# Nanobody substitutions against a phage head-tail adapter protein

Target, a phage head-tail adapter protein from the Bacillus cereus group (possibly one domain of it): MALEQHRKTFNDGFVSVMKQETIRNAAKKVIGHKPIEIAKLRFSETFIREMDIQFADSIGGQLDMKIEVLNAPVFNHKSVDKFIVQLRDENYSIIKTDKYKNSLYIYLQRVGEQLDESK

Starting nanobody, numbered sequentially along the chain: QVQLVESGGGLVQAGGSLRLSCAASGITSSIRHMGWYRQAPGKERELVAGINVRYGFTYYADSVKGRFTISRDNAKNTVYLQMNSLKPEDTAVYYCAAVALGRKAKLYWGQGTQVTVSS

In silico complex, binder last:
């Protein structure tokens, strides 16, 4: 076994990429939302650089985690900014993604699991 | 509030070694990453090496891979940069940096320590 296997990218577990599904009653009135999983990906947590913090601050966001995954077609979706990433029982919104070679870096802001009930 | 104190800089001949130390104090429980940046005259500050303090993953700039090693003493909240096979192009002010995560990510800097590598 090579020593690099202990440092392999994508060994920190799995993330679930979630899309909100609108729940409607018989009169088609919105009564809530529920997340549906549209992808499950291996990930690695990556180093947060000075410029990552500066970018998040410039858009009024809060950078809470930065991860790397293999790039996947789900991230070409037009609504990717509305996806929720679930990781270690916490929910994150996507601040931005950066593609580099075959990897995708995803910048995450924690959102509380009960914050969506008010809207 | 995090304070960072660097030590270990100096003048060294090419091919030599130095070990930098950075001790963190204050509210250190929120620190997610620690690392070393460097800035040569007329250049932008660049990340040299970093370590995730919770999970231990390390990161290196390509220019220092195989020559520099970052490590951490968890008991003392101290990170070290072992710099071997030093080259004149490694001459810079080296800054310890810490990323603390809380309501907003914050980046803390040390005062810097000069490393000069003579040819």
């Amino acid at each position: 076994m090579a020593l690099e296997q202990h440092r392999k990218t994508f060994n920190d577990g799995f993330v679930s990429v979630m899309k909100q599904e609108t729940i409607r009653n018989a009169a088609k009135k919105v009564i809530g939302h529920k997340p549906i999983e549209i992808a499950k990906l291996r990930f690695s947590e990556t180093f947060i650089r000075e410029m990552d913090i500066q970018f998040a601050d410039s858009i009024g966001g809060q950078l809470d985690m930065k991860i790397e995954v293999l790039n996947a077609p789900v991230f070409n979706h037009k609504s990717v900014d509305k996806f929720i990433v679930q990781l270690r029982d916490e929910n994150y919104s996507i601040i931005k993604t950066d593609k580099y070679k075959n990897s995708l870096y995803i910048y995450l802001q924690r959102v509380g699991e009960q914050l969506d009930e008010s809207k | 509030q995090v304070q960072l104190v660097e030590s270990g800089g100096g003048l060294v001949q090419a091919g030599g070694s130095l070990r930098l130390s950075c001790a963190a104090s204050g509210i250190t429980s929120s620190i997610r990453h620690m690392g070393w940046y460097r800035q040569a005259p007329g250049k932008e500050r660049e990340l040299v090496a970093g370590i995730n303090v919770r999970y231990g993953f390390t990161y290196y700039a390509d220019s220092v891979k195989g020559r520099f090693t970052i490590s951490r003493d968890n008991a003392k909240n101290t990170v070290y940069l072992q710099m071997n096979s030093l080259k004149p192009e490694d001459t810079a002010v080296y800054y310890c940096a810490a990323v603390a995560l809380g309501r907003k990510a914050k980046l803390y800097w040390g005062q810097g320590t000069q490393v000069t590598v003579s040819s």

Every structure and binding outcome here was computed, and nothing was measured.

## Mutant 1: F57I

With F57I, predicted affinity held about level. In the binder's CDR2 loop, Phe57 had only grazed target Glu45, and isoleucine made similarly faint contact with target Asp12. The pose shifted, and binder Tyr59 lost its hydrogen bond to the backbone of target Phe47. Position 57 seemed to contribute little in this arrangement. The starting design remained the parent.

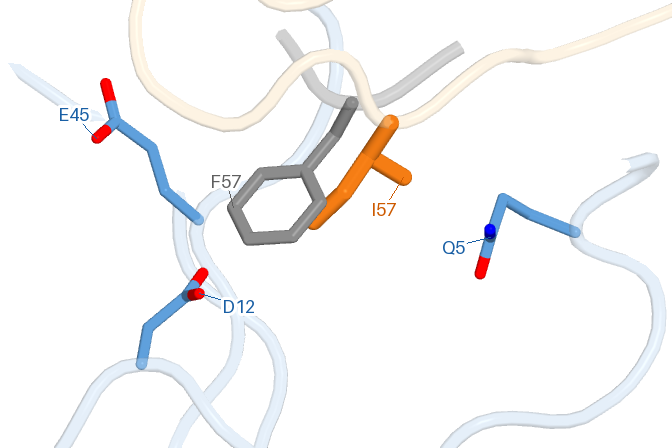
F57I near target Gln5, Asp12 and Glu45, with the old side chain in gray, the new one in orange and the target's residues in blue. Each close-up shows one of several predicted models, with close polar atoms joined by dashes; the text counts only contacts that most of the models share.

## Mutant 2: Y59V

For the Y59V mutant, predicted binding strength grew greatly. Tyr59, in CDR2, had lain against target Thr46 and Phe47 and hydrogen-bonded to the backbone of Glu45 and Phe47. Valine kept only the nonpolar contact with Phe47, but the pose shifted and binder Phe57 came to rest on that same ring. The smaller side chain may have allowed a closer hydrophobic fit that was worth more than the hydrogen bonds. Y59V was carried forward as the new parent.

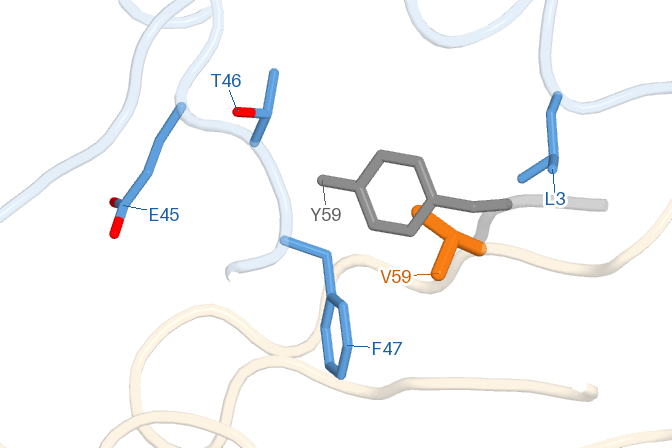
Y59V with target Glu45, Thr46 and Phe47.

## Mutant 3: H33Q

Set against the parent, H33Q came out worse in predicted binding. His33, in CDR1, had sat against target Phe47 and Ile48. Glutamine kept that contact and added a hydrogen bond to the Ile48 backbone, while binder Leu101 lost touch with Ile48. A flat, rigid ring may suit this hydrophobic surface better than a flexible amide does. His33 was retained.

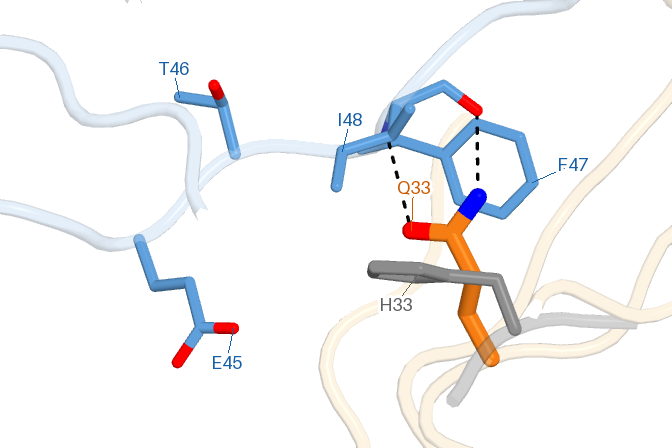
H33Q beside target Phe47 and Ile48.

## Mutant 4: F57K

Against the target, the F57K form was predicted to perform worse than the parent. With Val59 in place, binder Phe57 lay across target Glu45, Thr46 and Phe47. Lysine gave this up for a salt bridge with target Asp12 and a hydrogen bond to Ser44. Polar pairings must compete with water, and these apparently did not repay the loss of the ring's broad contact. The substitution was dropped.

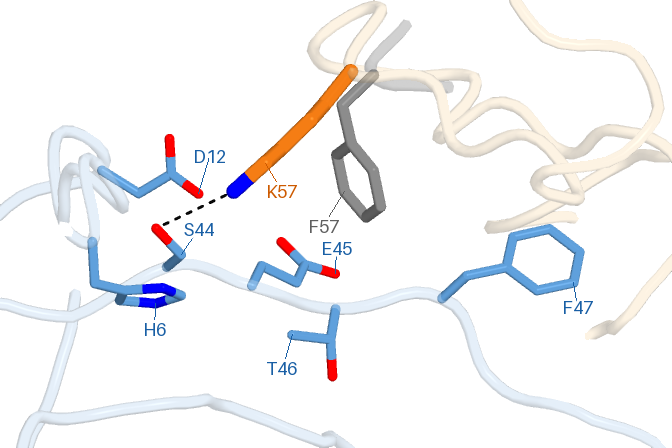
F57K with target Asp12, Ser44, Glu45, Thr46 and Phe47.

## Mutant 5: H33M

As a result of H33M, predicted affinity fell sharply. Methionine touched target Phe47 and Ile48 just as histidine had, and binder Ala105 gained contact with target Ile53, so the contacts did not explain the drop. Taken with H33Q, it suggested that histidine's shape mattered more than hydrophobicity alone. The parent stayed the same.

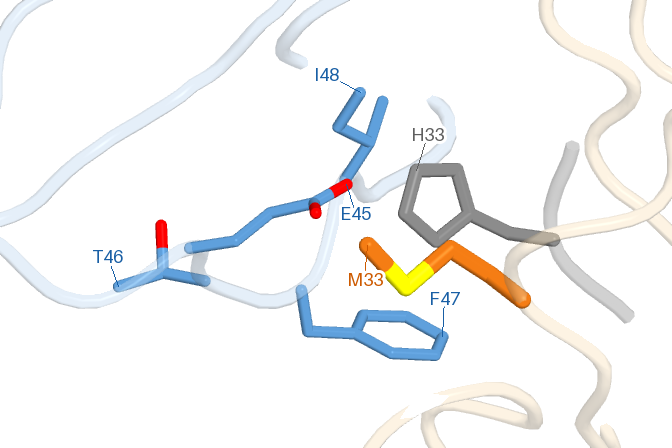
H33M beside target Phe47 and Ile48.

## Mutant 6: L107Y

For the L107Y mutant, predicted binding persisted at about the parent's strength. Leu107, in CDR3, had leaned on Glu50 and Ile53 in a target helix. Tyrosine kept those partners, reached Arg49 and hydrogen-bonded to the Ile48 backbone. Elsewhere, binder Lys65 met target Glu4, binder Ala105 met Ile53, and binder Trp109 hydrogen-bonded to Glu50, while binder Tyr37 no longer pressed against Glu50. The site evidently had room for a ring, but the added contacts brought no clear benefit. Leu107 stayed.

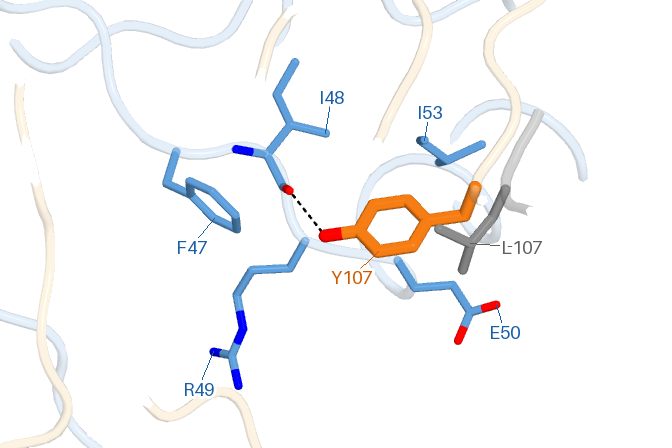
L107Y with target Ile48, Arg49, Glu50 and Ile53.

## Mutant 7: G50Y

Relative to the parent, G50Y came out far worse in predicted binding. The binder's Gly50, in CDR2, had been just within reach of target Phe47, and with tyrosine there the complex could not be modelled reliably. Glycine has no side chain, so a bulky ring plausibly took space that Phe47 needed, though no dependable structure confirmed this. Glycine was kept.

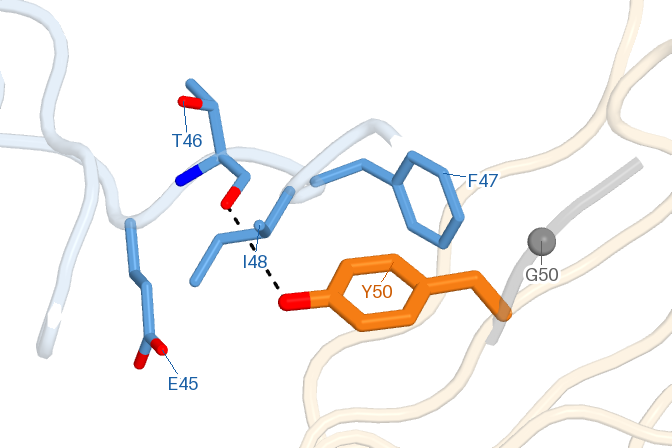
G50Y near target Glu45, Thr46, Phe47 and Ile48.

## Mutant 8: F57M

Against the target, the F57M form was predicted to fare far worse than the parent. Methionine still touched target Thr46 and Phe47 but lost the ring's contact with Glu45, and the pose shifted. Binder Tyr55 moved from target Arg88 to Asp12, and binder His33 hydrogen-bonded to the Thr46 backbone. Binder Arg32 ended up close to Arg88, bringing like charges together. A flexible chain seemed unable to hold the arrangement that phenylalanine supported in this parent. F57M was discarded.

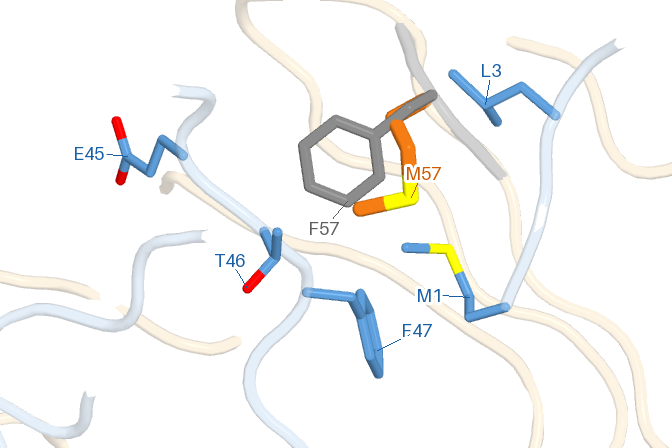
F57M with target Glu45, Thr46 and Phe47, the old binder laid onto the new pose.

## Mutant 9: R32K

As a result of R32K, predicted affinity increased. Arg32, in CDR1, had formed a salt bridge with target Glu45 in the starting design but had no stable partner in the parent. Lysine restored that bridge and also lay against target Ile48. Binder His33 gained a hydrogen bond to the Ile48 backbone, while binder Leu101 lost contact with Ile48. The slimmer side chain may have fitted more easily between the acidic and nonpolar groups. Y59V/R32K became the parent.

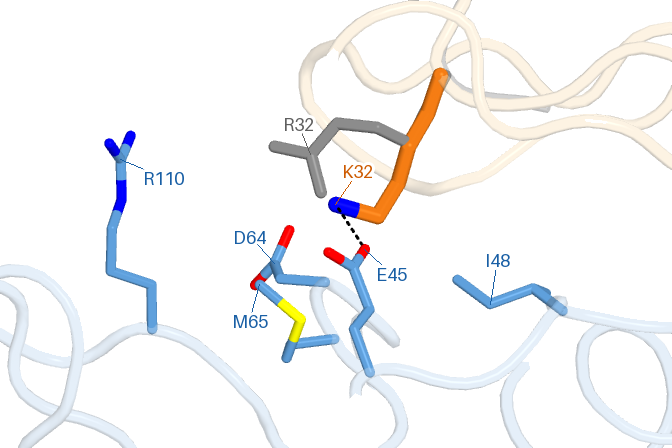
R32K with target Glu45 and Ile48.

## Mutant 10: R103L

For the R103L mutant, predicted binding strength was essentially unchanged. Arg103, in CDR3, had hydrogen-bonded to target Gln62 through its backbone, whereas leucine only brushed that residue. Binder Phe57 gained contact with target Gln5 and Arg7, and binder Thr58 formed a main-chain hydrogen bond with target His6. These gains may have offset the loss, and the positive charge appeared dispensable. The substitution was not adopted.

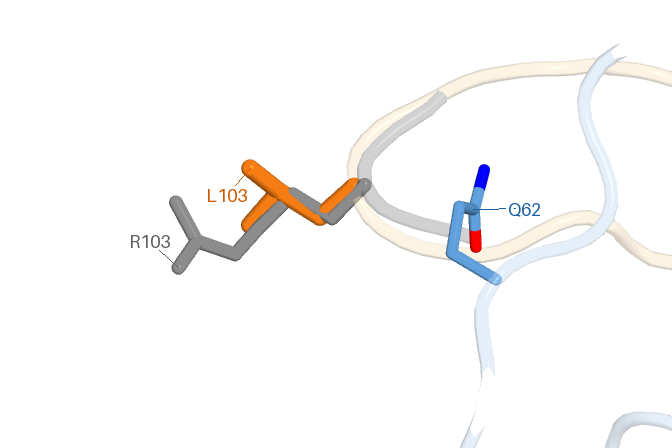
R103L beside target Gln62.

## Mutant 11: F57Y

Compared with the parent, F57Y came out far worse in predicted binding. Phe57 had covered target Glu45, Thr46 and Phe47, but the tyrosine mutant yielded no trustworthy binding arrangement. The only chemical difference was a hydroxyl, which may have lacked room or a hydrogen-bonding partner. Aromatic character alone was apparently not enough, and Phe57 stayed.

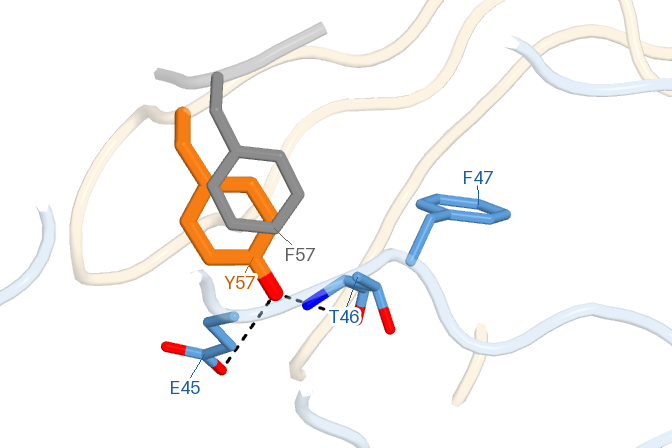
F57Y near target Glu45, Thr46 and Phe47.

## Mutant 12: F57V

Against the target, the F57V form was predicted to perform far below the parent. It too could not be placed on the target with confidence. Valine was probably too short to span target Glu45, Thr46 and Phe47 as the ring had. The similar isoleucine had been tolerated, but that was before Y59V, when Phe57 was hardly engaged. The parent was unchanged.

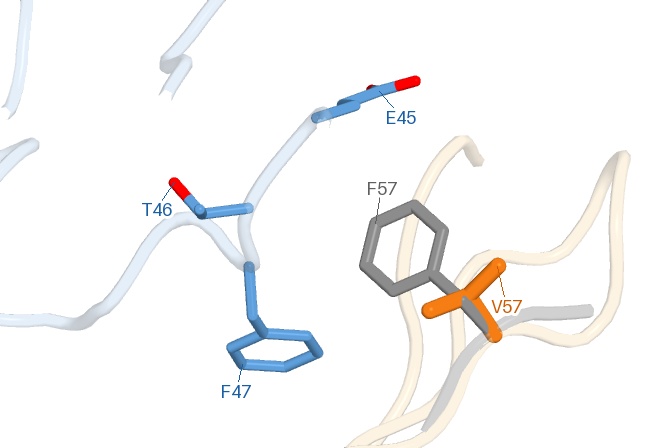
F57V near target Glu45, Thr46 and Phe47, the mutant laid onto the earlier design's pose.

## Mutant 13: L107I

As a result of L107I, predicted affinity rose. Isoleucine touched target Glu50 and Ile53, as leucine had, but the pose shifted. Binder Leu101 settled against target Ile48 and Leu63, and binder Phe57 reached target Arg7. In exchange, binder Lys32 lost its Glu45 salt bridge and its Ile48 contact, and binder His33 lost its hydrogen bond to the Ile48 backbone. Branching closer to the main chain may have repositioned CDR3 for better hydrophobic contact. Y59V/R32K/L107I became the parent.

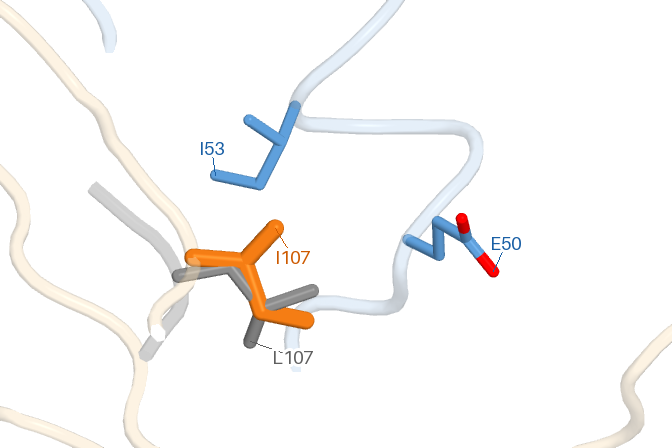
L107I against target Glu50 and Ile53.

## Mutant 14: Y55N

For the Y55N mutant, predicted binding strength shrank markedly. Tyr55, in CDR2, had rested against target Arg88. Asparagine instead hydrogen-bonded to target Asp12 and the Glu45 backbone. In the shifted pose, binder His33 and Asn52 bonded to the Thr46 backbone, and binder Arg54 formed a salt bridge with Asp12. However, binder Phe57 lost Glu45, and binder Leu101 lost Leu63 and Asp64. Aromatic rings pair well with arginine, and the new polar contacts apparently could not replace that anchor and the packing lost with it. Tyr55 was retained.

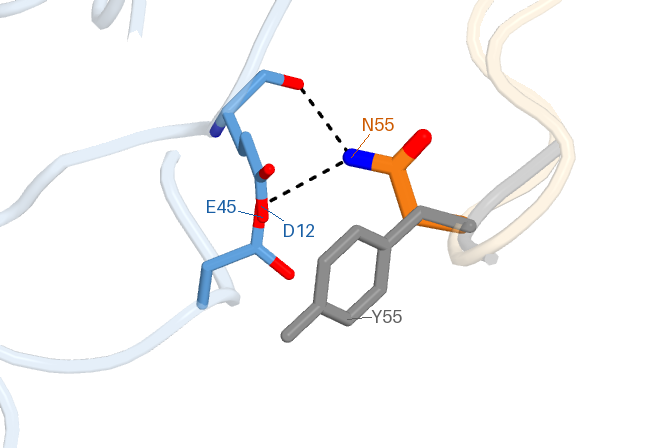
Y55N with target Asp12 and Glu45, the old binder laid onto the new pose.

## Mutant 15: R103Y

Next to the parent, R103Y came out about equivalent in predicted binding. Tyrosine preserved the hydrogen bond between the binder's main chain at position 103 and that of target Gln62, a bond that needs no particular side chain. Binder Phe57 lost contact with target Arg7 at no evident cost. Arg103 stayed.

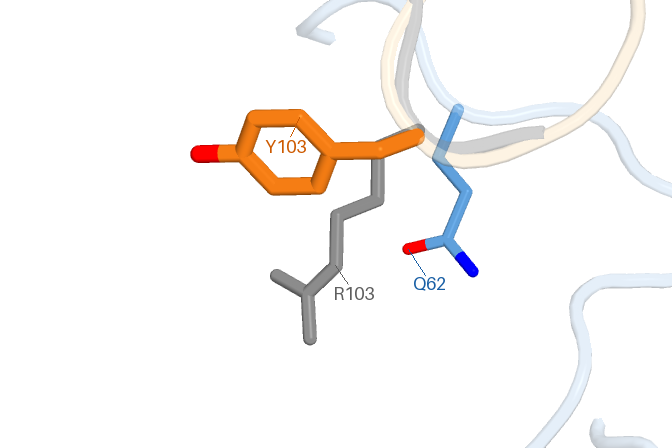
R103Y beside target Gln62.

## Mutant 16: L101Y

Against the target, the L101Y form was predicted to do far worse than the parent. Leu101, in CDR3, had nestled among target Ile48, Leu63 and Asp64. Tyrosine kept only Asp64, adding a hydrogen bond to its backbone. The pose shifted and binder Lys104 touched target Gln62, but the main-chain hydrogen bonds from binder Gly102, Arg103 and Ala105 to target Leu63, Gln62 and Gly61, respectively, all disappeared. The larger ring probably did not fit the leucine's site and pushed the loop away. L101Y was dropped.

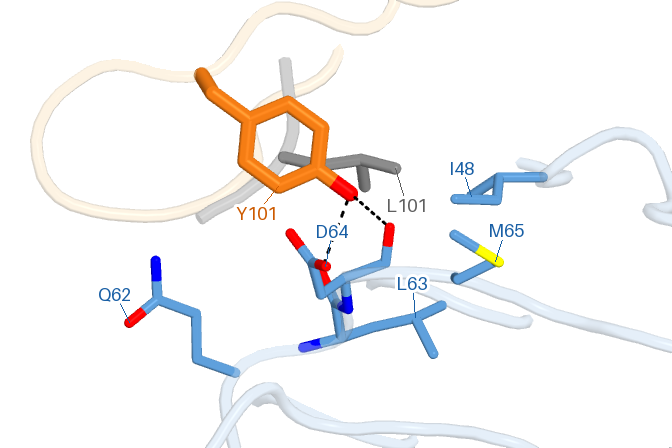
L101Y with target Ile48, Gln62, Leu63 and Asp64, the old binder laid onto the new pose.

## Mutant 17: Y55F

With Y55F, predicted affinity held roughly steady. Phenylalanine lay against target Arg88 as tyrosine had. Read alongside Y55N, this suggested that the ring supplied the useful interaction and the hydroxyl added little. The parent kept Tyr55.

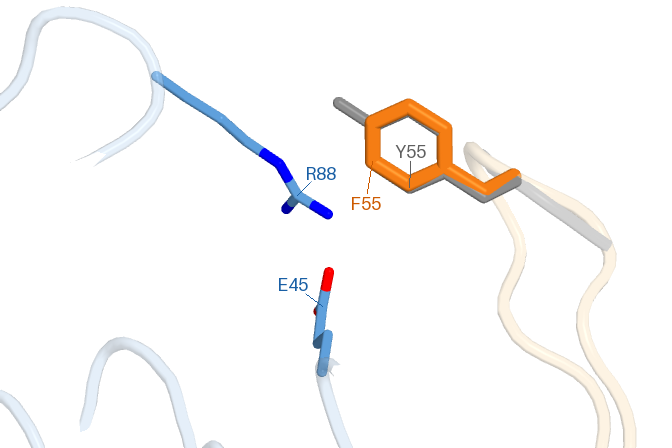
Y55F with target Glu45 and Arg88.

## Mutant 18: R103L

For R103L, now made in the parent carrying Ile107, predicted binding again persisted at about the same strength. Leucine kept the main-chain hydrogen bond to target Gln62 and added nonpolar contact with it, while binder Phe57 lost target Arg7. The side chain again seemed to matter little, and the parent was unchanged.

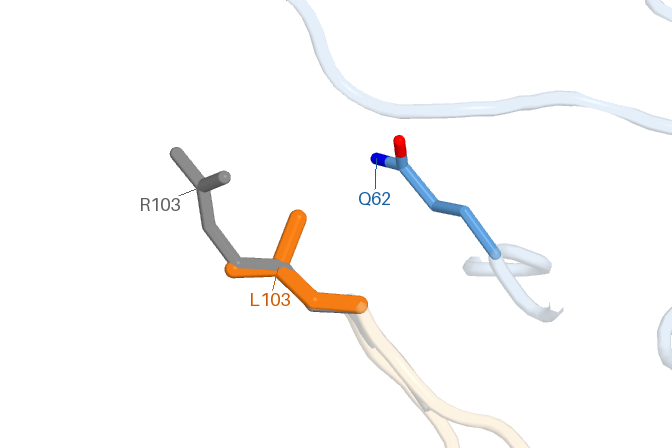
R103L next to target Gln62.

## Mutant 19: R103D

Compared with the parent, R103D came out about even in predicted binding. Despite the reversed charge, the main-chain hydrogen bond to target Gln62 survived, although binder Phe57 again lost target Arg7. Arginine, leucine, tyrosine and aspartate had all served similarly, as expected of a position acting through its backbone. Arg103 was retained.

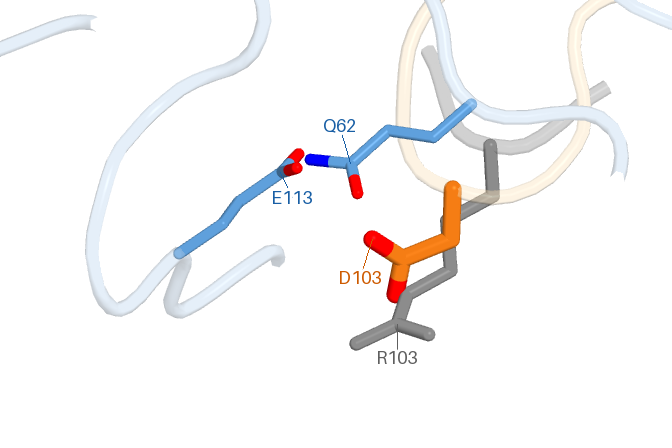
R103D with target Gln62 and Glu113.

## The resulting design

The best design overall was R32K/Y59V/L107I. It had a confidently modelled interface and was predicted to bind far better than the starting nanobody.

Final sequence: QVQLVESGGGLVQAGGSLRLSCAASGITSSIKHMGWYRQAPGKERELVAGINVRYGFTVYADSVKGRFTISRDNAKNTVYLQMNSLKPEDTAVYYCAAVALGRKAKIYWGQGTQVTVSS

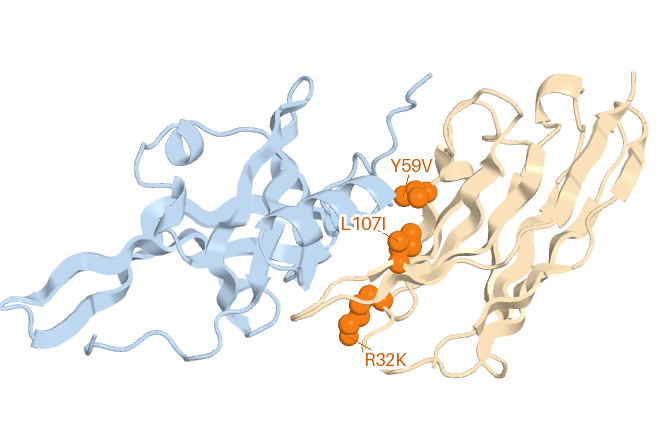
The whole final complex, with the target in pale blue, the binder in pale orange and the side chains that differ from the start as orange spheres.

## What the predictions favored against this target

The predictions favored close, largely nonpolar contact around target Phe47 and Ile48. On the binder, this meant histidine at 33, a compact valine at 59, glycine left at 50, and leucine at 101 to meet Ile48 and Leu63. Once Val59 was present, phenylalanine at 57 outperformed every replacement tried. Target Arg88 was best met by an aromatic ring at binder position 55, either tyrosine or phenylalanine.

Against target Glu50 and Ile53, isoleucine was favored at binder position 107. The binder's framework residues Tyr37, Arg45 and Trp109 also engaged Glu50, and its Leu47 touched target Phe47 and Arg49, but none of these was varied. CDR3 paired its backbone with target Gly61 to Leu63, leaving a wide choice of side chain at 103. Lysine at binder position 32 helped when introduced, though its salt bridge was absent from the final model.

The predictions disfavored tyrosine at binder positions 50, 57 and 101, flexible substitutes for the rings at 33 and 57, and trading the ring at 55 or 57 for polar contacts near target Asp12. Additional hydrogen bonds and salt bridges did not reliably improve predicted binding, particularly when they came at the expense of hydrophobic fit.